The target is a bacterial DUF1493 family protein.

Target sequence: MDIDATVHGLIEKHFWKMDNDTSLSDGDHVVLPEDMNSFLNDYSESLNVYIESFNFRRYFPNTGIWVLPNAILPEYLKTDHHKPEPLTVQMFIESAKAGRWLYD

Starting antibody Fv, numbered sequentially along each chain: VH: EVQLLESGGGVVQPGGSLRLSCAASGFTFSDYAMNWVRQAPGRGLEWVSAIRAVGDKTYYADSVKGRFTISRDNSKNTLYLQMNSLRAEDTAVYYCAKDPGFFGGYYGLGPMDYWGQGTLVTVSS VL: DIVMTQSPLSLPVTPGEPASISCRSSQSVRNFFLPSLADWYLQKPGQSPQLLIYLNFIRASGVPDRFSGSGSGTDFTLKISRVEAEDVGVYYCMQKQNGKATFGQGTRLEIK

Structure prediction before any mutation:
């Protein structure tokens, strides 16, 4: 199995063609969180990568829901205030080679 | 006031086709994802299909994938369901339903906050 | 796809008494951006479904505070603190994963 080719195939399946240094979380190629969720499940299953340490909100901060005040919302609905950290195709390639998520 | 009015239901033979419409008013239709949900007589609710606000992505239940096509015309505030290769088990009341658009609208496959009154589709020989 | 299993399927209740409806998801797919959350709908006799509770615990507009929801992991609960005659109908839980939605089988609440 060619890991680089498989990761790029999954990227094209769920999104579009990207280079290894392209970020999915910031810049000109930002993807939608729900599409990222579909990709992460397919990536983990297809390449047998343990992604238990993957921190989704590090790369896709919550923009909030505007139906209730932030103070009474549970933590998983609260607005995040940090900038997205870059999440590149290369990070997925390296983690697949290692068999586990490397970036936390 | 949000209103959703389904139409296009009727009686059709197995293997036939129907196109359902849902006319929307009382909100900015193009901001919200939309759903189709069906209910066979005397049975529970079954989600059928969803479409994002822009129309860039569609989702289908496995029971209808390949046979049904959801679409929308944001200039006409109308949601559509093209149903092909109809089967007896497709007999149901079909509802359209609006998504409130949490998390900036693109997460827009949330709950169904407003529902139409439904249109009946009967597939019988 | 997710399977949503409701319990009980039939719920006769004396007016003024509490009621509780459970829903369990099969966890067929992991969601990395939100925990497993459930929404609840009521279909009164002869009517279209209406949203009661979303995101486990948020009451929809106009829903009385005797309705509450909670959830953890794959287990979700709708509670009615004091059942009234107008609460009669079929209650459905629903969950979305990867853009697809699944309803539970429904719980028929009746006054006995």
């Amino acid at each position: 199995m060619d890991i680089d080719a498989t990761v790029h195939g999954l990227i094209e399946k769920h999104f579009w063609k990207m280079d290894n240094d392209t970020s999915l979380s910031d810049g000109d190629h930002v993807v939608l969180p729900e599409d990222m969720n579909s990709f992460l499940n397919d990536y983990s299953e297809s390449l047998n990568v343990y992604i238990e340490s993957f921190n989704f909100r590090r790369y896709f901060p919550n923009t909030g829901i505007w139906v209730l005040p932030n103070a009474i919302l549970p933590e998983y609905l609260k607005t995040d205030h940090h900038k997205p950290e870059p999440l590149t195709v290369q990070m997925f390639i390296e983690s697949a080679k290692a068999g586990r998520w490397l970036y936390d | 006031e949000v209103q959703l009015l389904e139409s296009g239901g009727g009686v059709v033979q197995p293997g036939g086709s129907l196109r359902l419409s849902c006319a929307a008013s009382g909100f900015t239709f193009s901001d919200y994802a939309m759903n189709w949900v069906r209910q066979a007589p005397g049975r529970g609710l079954e989600w059928v299909s969803a479409i994002r606000a822009v129309g860039d992505k569609t989702y289908y239940a496995d029971s209808v994938k390949g046979r049904f096509t959801i679409s929308r015309d944001n200039s006409k505030n109308t949601l559509y369901l093209q149903m092909n290769s109809l089967r007896a088990e497709d007999t149901a009341v079909y509802y359209c339903a609006k998504d409130p658009g949490f998390f900036g609208g693109y997460y827009g496959l949330g709950p169904m906050d407003y529902w139409g009154q439904g249109t009946l589709v009967t597939v019988s020989s | 796809d997710i399977v949503m299993t409701q319990s009980p399927l039939s719920l006769p209740v004396t007016p003024g008494e509490p009621a509780s409806i459970s829903c369990r998801s099969s966890q067929s797919v992991r969601n990395f951006f939100l925990p497993s959350l459930a929404d609840w709908y009521l279909q009164k006799p002869g009517q279209s479904p209406q949203l009661l509770i979303y995101l486990n615990f948020i009451r929809a507009s106009g829903v009385p505070d005797r309705f509450s929801g909670s959830g953890s992991g794959t287990d979700f609960t709708l509670k009615i603190s004091r059942v009234e005659a107008e609460d009669v109908g079929v209650y459905y839980c629903m969950q979305k994963q990867n853009g697809k939605a699944t309803f539970g089988q429904g719980t028929r609440l009746e006054i006995k």

All structures were modelled, and whether an edit strengthened, weakened or maintained binding was decided by computation rather than measurement.

The first variant combined heavy-chain Ser30Glu/Pro100Asn with light-chain Pro35Glu, and predicted affinity decreased sharply. Of the original residues, only light-chain Pro35 had a steady contact, resting against target Tyr76. Glutamate may suit that aromatic surface poorly, and losing the prolines may have loosened their loops. The variant could not be placed reliably on the target, so these remained conjectures, and the starting Fv stayed the working design.

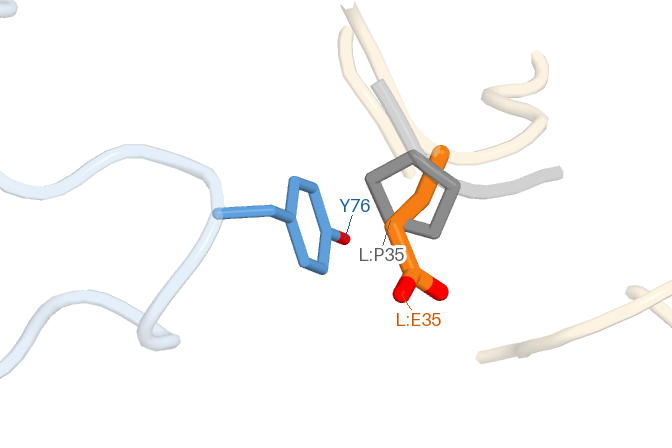
Light-chain Pro35Glu beside target Tyr76, with the old side chain in gray, the new one in orange and target residues in blue. Here and below, any dashes link polar atoms that lie close in one sampled model; the discussion ignores those that don't recur across predictions.

Heavy-chain Arg52His with light-chain Arg30Glu/Asn31Gly produced a large decrease in predicted affinity. Heavy-chain Arg52 had formed salt bridges with target Glu34 and Asp35, and light-chain Arg30 with target Glu52, while light-chain Asn31 only grazed target Asn37. Histidine is shorter than arginine and mostly neutral, and glutamate would bring like charges together. Lost charge pairing was therefore a plausible cause, although the binding geometry was again too uncertain to interpret.

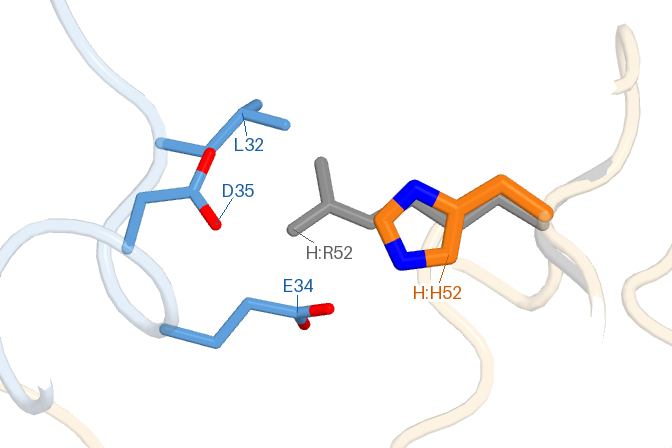
Heavy-chain Arg52His, overlaid on the earlier design's pose, with target Leu32, Glu34 and Asp35.

Heavy-chain Leu109Thr, in CDR-H3, left predicted affinity essentially unchanged. Leucine and the smaller, polar threonine both merely brushed target Glu34, suggesting that this side chain contributed little. The edit was not kept.

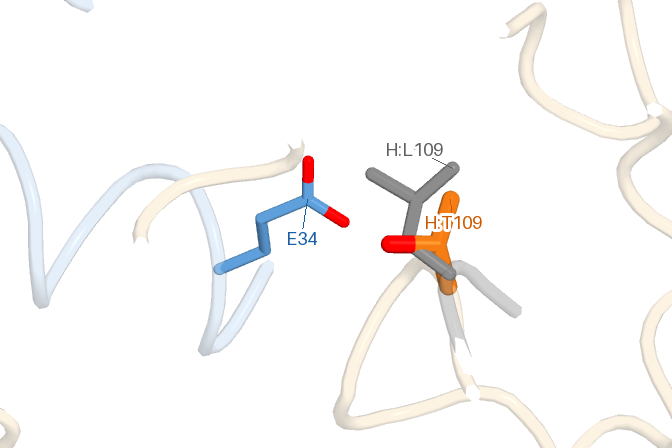
Heavy-chain Leu109Thr near target Glu34.

With heavy-chain Gly55Tyr, in CDR-H2, predicted affinity increased. Glycine had made no lasting contact, whereas the tyrosine lay against target Trp16 and Leu32. Nearby, heavy-chain Val54 also met Leu32, and heavy-chain Tyr59 added packing with target Glu34 and a hydrogen bond to Asp35. The ring probably covered hydrophobic surface that glycine had left unused. This variant became the working design.

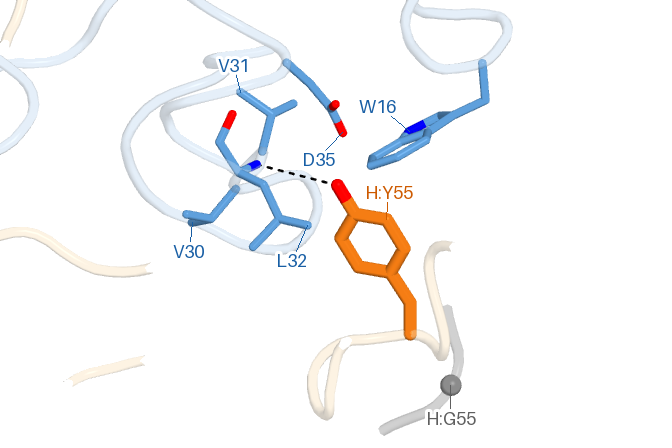
Heavy-chain Gly55Tyr, with the old binder overlaid on the new pose, among target Trp16, Val30, Val31, Leu32 and Asp35.

Heavy-chain Arg52Trp decreased predicted affinity steeply. Tryptophan still touched target Leu32 and Glu34 but could not reproduce arginine's salt bridge to Glu34. Heavy-chain Tyr55 also lost target Trp16, and heavy-chain Tyr59 lost Glu34. New backbone hydrogen bonds from CDR-L3 to Glu34 did not compensate. This single edit suggested that the acidic patch needed a positive partner here, and that a bulky ring disturbed its neighbours.

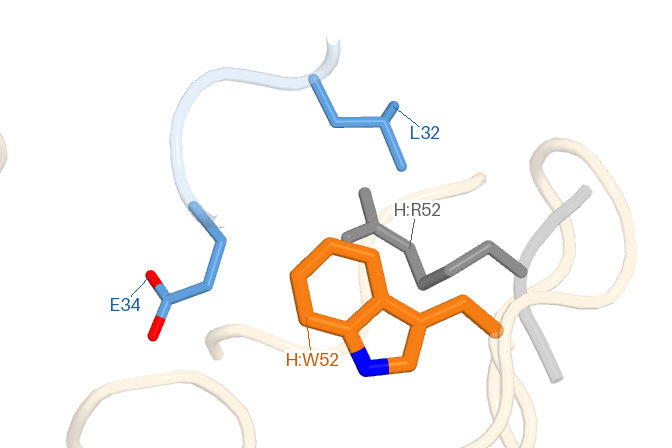
Heavy-chain Arg52Trp against target Leu32 and Glu34.

Light-chain Gly99Arg, in CDR-L3, made no appreciable difference to predicted affinity. Where glycine had scarcely reached target Glu34, arginine lay along it, formed a salt bridge with Asp35 and hydrogen-bonded to Ser38. However, light-chain Asn98 lost its contacts with target Asn37 and Ser38, and heavy-chain Gly105 lost a backbone hydrogen bond to target Thr63. Gains and losses may have cancelled, and the working design stayed as it was.

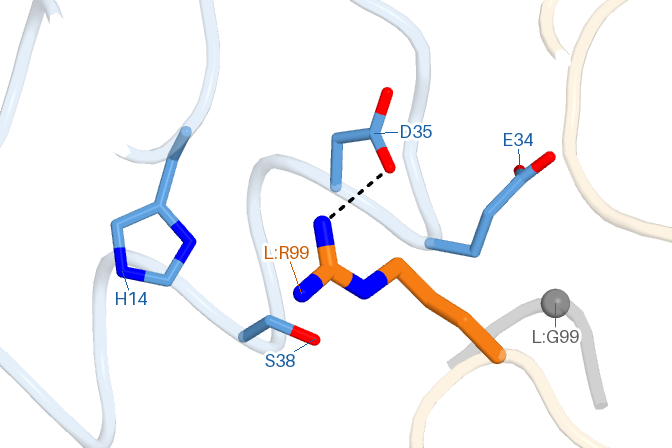
Light-chain Gly99Arg with target His14, Glu34, Asp35 and Ser38.

Heavy-chain Tyr106Ser together with light-chain Phe32Ile/Leu55Asp sent predicted affinity far down. Light-chain Phe32 had sat against target Leu40, Ile51 and Phe56, with its backbone hydrogen-bonded to Asn37. Isoleucine kept none of this, although neighbouring light-chain Phe33 took over some of the packing. Light-chain Asp55 largely gave up leucine's contact with target Leu77, while heavy-chain position 106 was marginal before and after. Poorer coverage of the hydrophobic patches probably mattered, but the edits could not be separated.

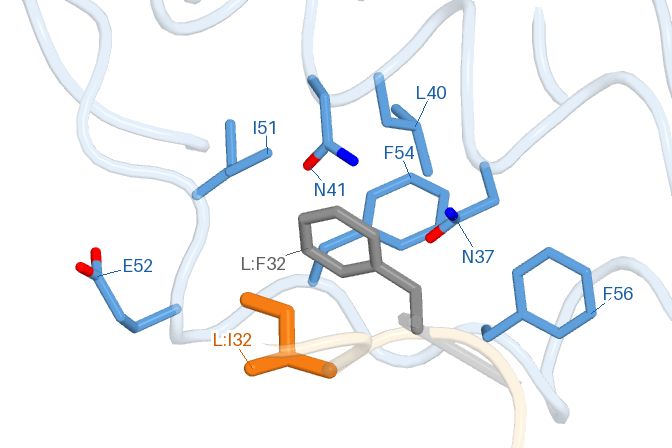
Light-chain Phe32Ile with target Asn37, Leu40, Asn41, Ile51, Glu52, Phe54 and Phe56.

After light-chain Leu37Pro, in CDR-L1, predicted affinity decreased. Leucine had leaned on target Tyr76, which proline hardly reached. Light-chain Asn56 gained a hydrogen bond to that tyrosine, but hydrogen bonds to target Glu34 and Thr63 disappeared elsewhere. Proline's shorter reach and constrained backbone may both have been costly.

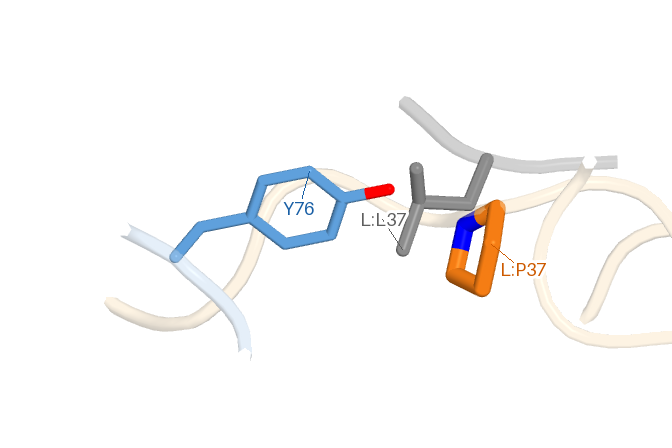
Light-chain Leu37Pro beside target Tyr76.

Heavy-chain Phe103Ile/Tyr106Ile with light-chain Arg30Tyr decreased predicted affinity as well. Heavy-chain Phe103 had touched target Val67, whereas isoleucine found no stable partner, and position 106 remained peripheral. Light-chain Tyr30 preserved the backbone hydrogen bonds to target Asn37 and Asn41 but lost the salt bridge to Glu52. Either loss could have contributed, as could the contacts shed by heavy-chain Tyr55 and Tyr59.

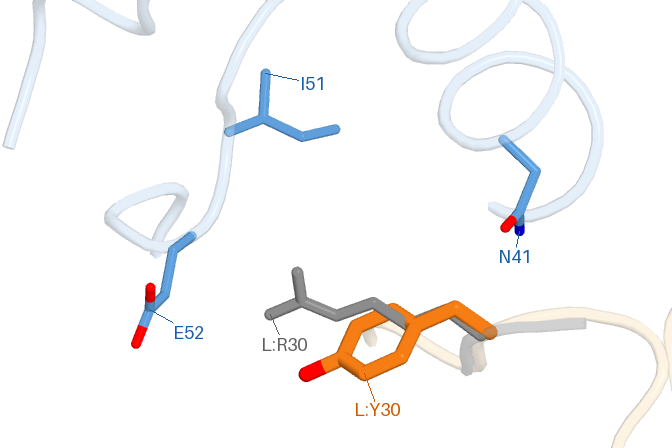
Light-chain Arg30Tyr with target Asn41, Ile51 and Glu52.

Heavy-chain Phe102Leu plus light-chain Phe33His/Gly99Arg increased predicted affinity. Light-chain Phe33 had contacted target Pro33, Glu34, Asn37 and Phe56. Histidine kept only Phe56 of these but added a hydrogen bond to Asn62, as a ring with polar nitrogens can. Light-chain Arg99 again engaged target Asp35 and Ser38. Heavy-chain position 102 made no steady contact either way, but adjacent Phe103 gained contacts with target Asn62, Thr63 and Leu77. Since Gly99Arg alone had been neutral, the benefit presumably required at least one of the other edits. All three were carried into the new working design.

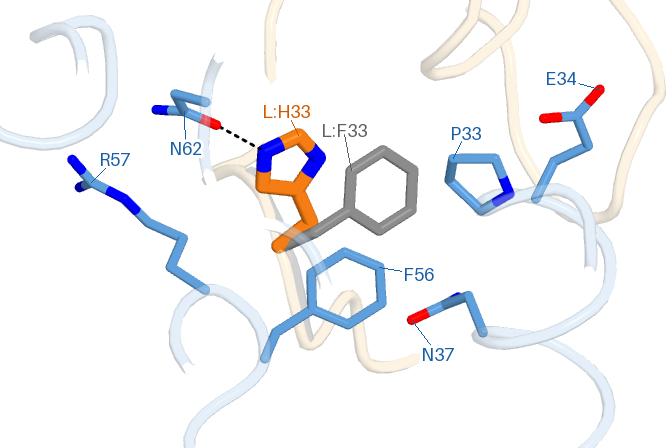
Light-chain Phe33His with target Pro33, Glu34, Asn37, Phe56, Arg57 and Asn62.

Light-chain Arg30Leu/Asn31Gln/Phe32Met caused a large decrease in predicted affinity. Leu30 lost both the salt bridge to target Glu52 and the backbone hydrogen bonds to Asn37 and Asn41, while position 31 stayed marginal. Met32 retained much of phenylalanine's hydrophobic contact, exchanging target Leu40 for Phe54. Light-chain His33 also lost its bond to target Asn62. Weakened polar anchoring of CDR-L1 seemed a likely explanation, though no edit was tested alone.

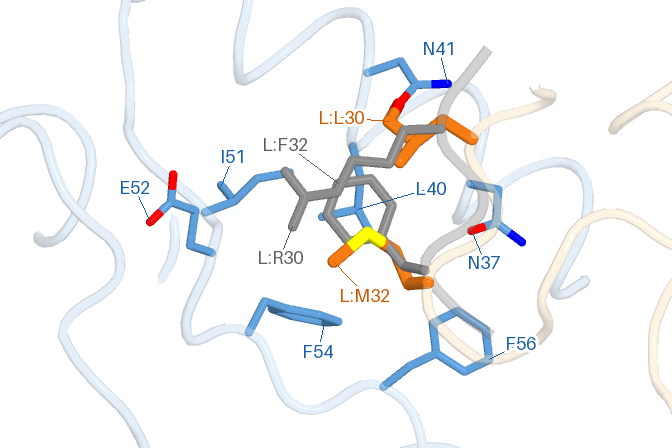
Light-chain Phe32Met and Arg30Leu with target Asn37, Leu40, Asn41, Ile51, Glu52, Phe54 and Phe56.

For heavy-chain Gly108Gln/Pro111Ala with light-chain His33Phe, predicted affinity decreased substantially. The restored phenylalanine recovered its original contacts at the expense of the hydrogen bond to target Asn62. Heavy-chain Gln108 lost the backbone hydrogen bond that glycine had made to target Glu34, and position 111 had no steady contact in either form. Replacing a glycine and a proline may have reshaped CDR-H3, so the decrease could not be pinned on the reversion.

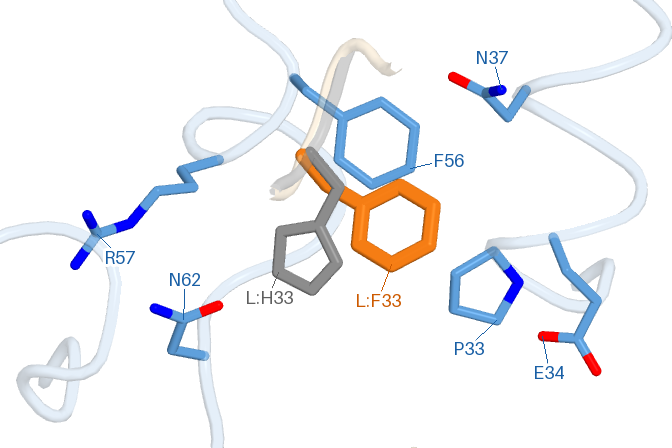
Light-chain His33Phe with target Pro33, Glu34, Asn37, Phe56, Arg57 and Asn62.

Predicted affinity held about level with heavy-chain Gly104Asn. Glycine had skimmed target Thr63 and Gly64, and asparagine made similarly faint contact with Thr63 and Trp66. There was apparently room for a small polar side chain but little for it to gain, and glycine was retained.

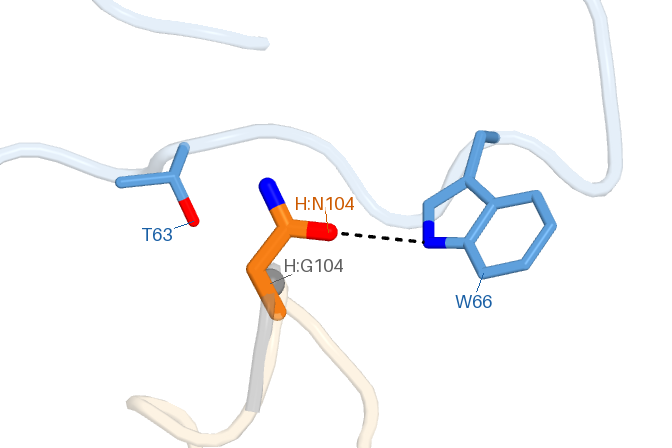
Heavy-chain Gly104Asn near target Thr63 and Trp66.

Heavy-chain Gly104Tyr combined with light-chain Leu34Lys/Phe57Trp decreased predicted affinity severely. Heavy-chain Tyr104 made a backbone hydrogen bond to target Thr63, but neighbouring Phe103 lost its own, and light-chain His33 let go of target Asn62. Light-chain Lys34 abandoned leucine's contact with target Tyr76, and Trp57 kept target Pro74 while trading Leu77 for Leu68. Added charge and bulk may have spoiled the fit along this largely nonpolar surface.

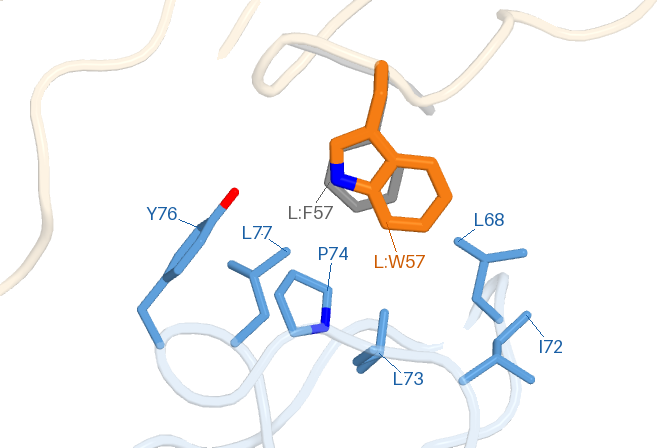
Light-chain Phe57Trp with target Leu68, Ile72, Leu73, Pro74, Tyr76 and Leu77.

Light-chain Phe57Ile/Ile58Val/Arg99Tyr led to a steep decrease in predicted affinity. Ile57 still reached target Pro74 and Leu77, but the shorter Val58 lost Val67 and Leu68. Tyr99 hydrogen-bonded to target Glu34 while giving up arginine's interactions with Asp35 and Ser38. Heavy-chain Arg52 picked up a salt bridge to Asp35, yet heavy-chain Tyr59 lost Glu34. Because adding Arg99 alone had changed little, its removal might not explain the whole decrease.

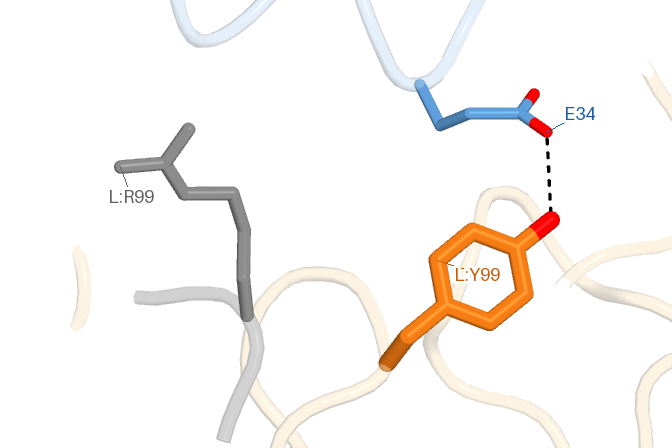
Light-chain Arg99Tyr beside target Glu34, with the old binder overlaid on the new pose.

The best design overall carried heavy-chain Gly55Tyr/Phe102Leu and light-chain Phe33His/Gly99Arg. Its predicted affinity was far above that of the starting Fv, and its interface was modelled with confidence.

Final sequence: VH: EVQLLESGGGVVQPGGSLRLSCAASGFTFSDYAMNWVRQAPGRGLEWVSAIRAVYDKTYYADSVKGRFTISRDNSKNTLYLQMNSLRAEDTAVYYCAKDPGLFGGYYGLGPMDYWGQGTLVTVSS VL: DIVMTQSPLSLPVTPGEPASISCRSSQSVRNFHLPSLADWYLQKPGQSPQLLIYLNFIRASGVPDRFSGSGSGTDFTLKISRVEAEDVGVYYCMQKQNRKATFGQGTRLEIK

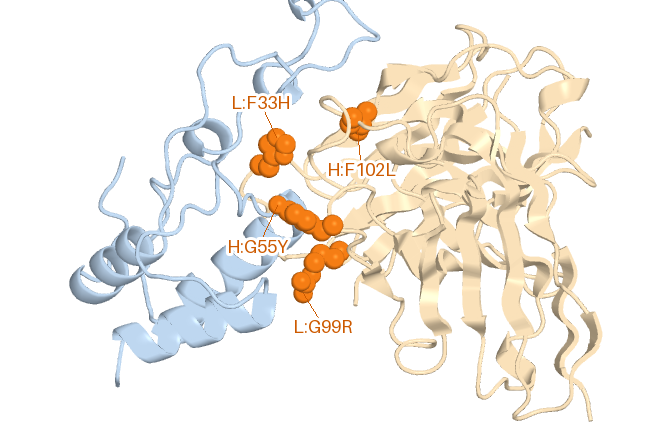
The final complex, with the target in pale blue, the binder in pale orange and side chains that differ from the start as orange spheres.

The predictions favored positive and hydrogen-bonding side chains around target Glu34 and Asp35, notably heavy-chain Arg52, supported by heavy-chain Lys57 and Tyr59 and light-chain Arg99. They also favored an aromatic ring at heavy-chain position 55, covering target Trp16 and Leu32. These single-edit results at positions 52 and 55 were the clearest, along with the preference for leucine over proline at light-chain position 37.

Combined edits pointed more tentatively to light-chain Arg30 opposite target Glu52, light-chain Phe32 against Leu40, Ile51 and Phe56, and light-chain His33 and heavy-chain Phe103 beside Asn62. The target surface spanning Val67, Leu68, Pro74, Tyr76 and Leu77 appeared to want nonpolar partners, supplied by light-chain Leu34, Pro35, Leu37, Leu55, Phe57 and Ile58. Heavy-chain positions 104 and 109 tolerated small polar residues without benefit. The predictions argued against removing the arginines that faced acidic residues, putting charges on the hydrophobic patches or shortening the side chains that covered them.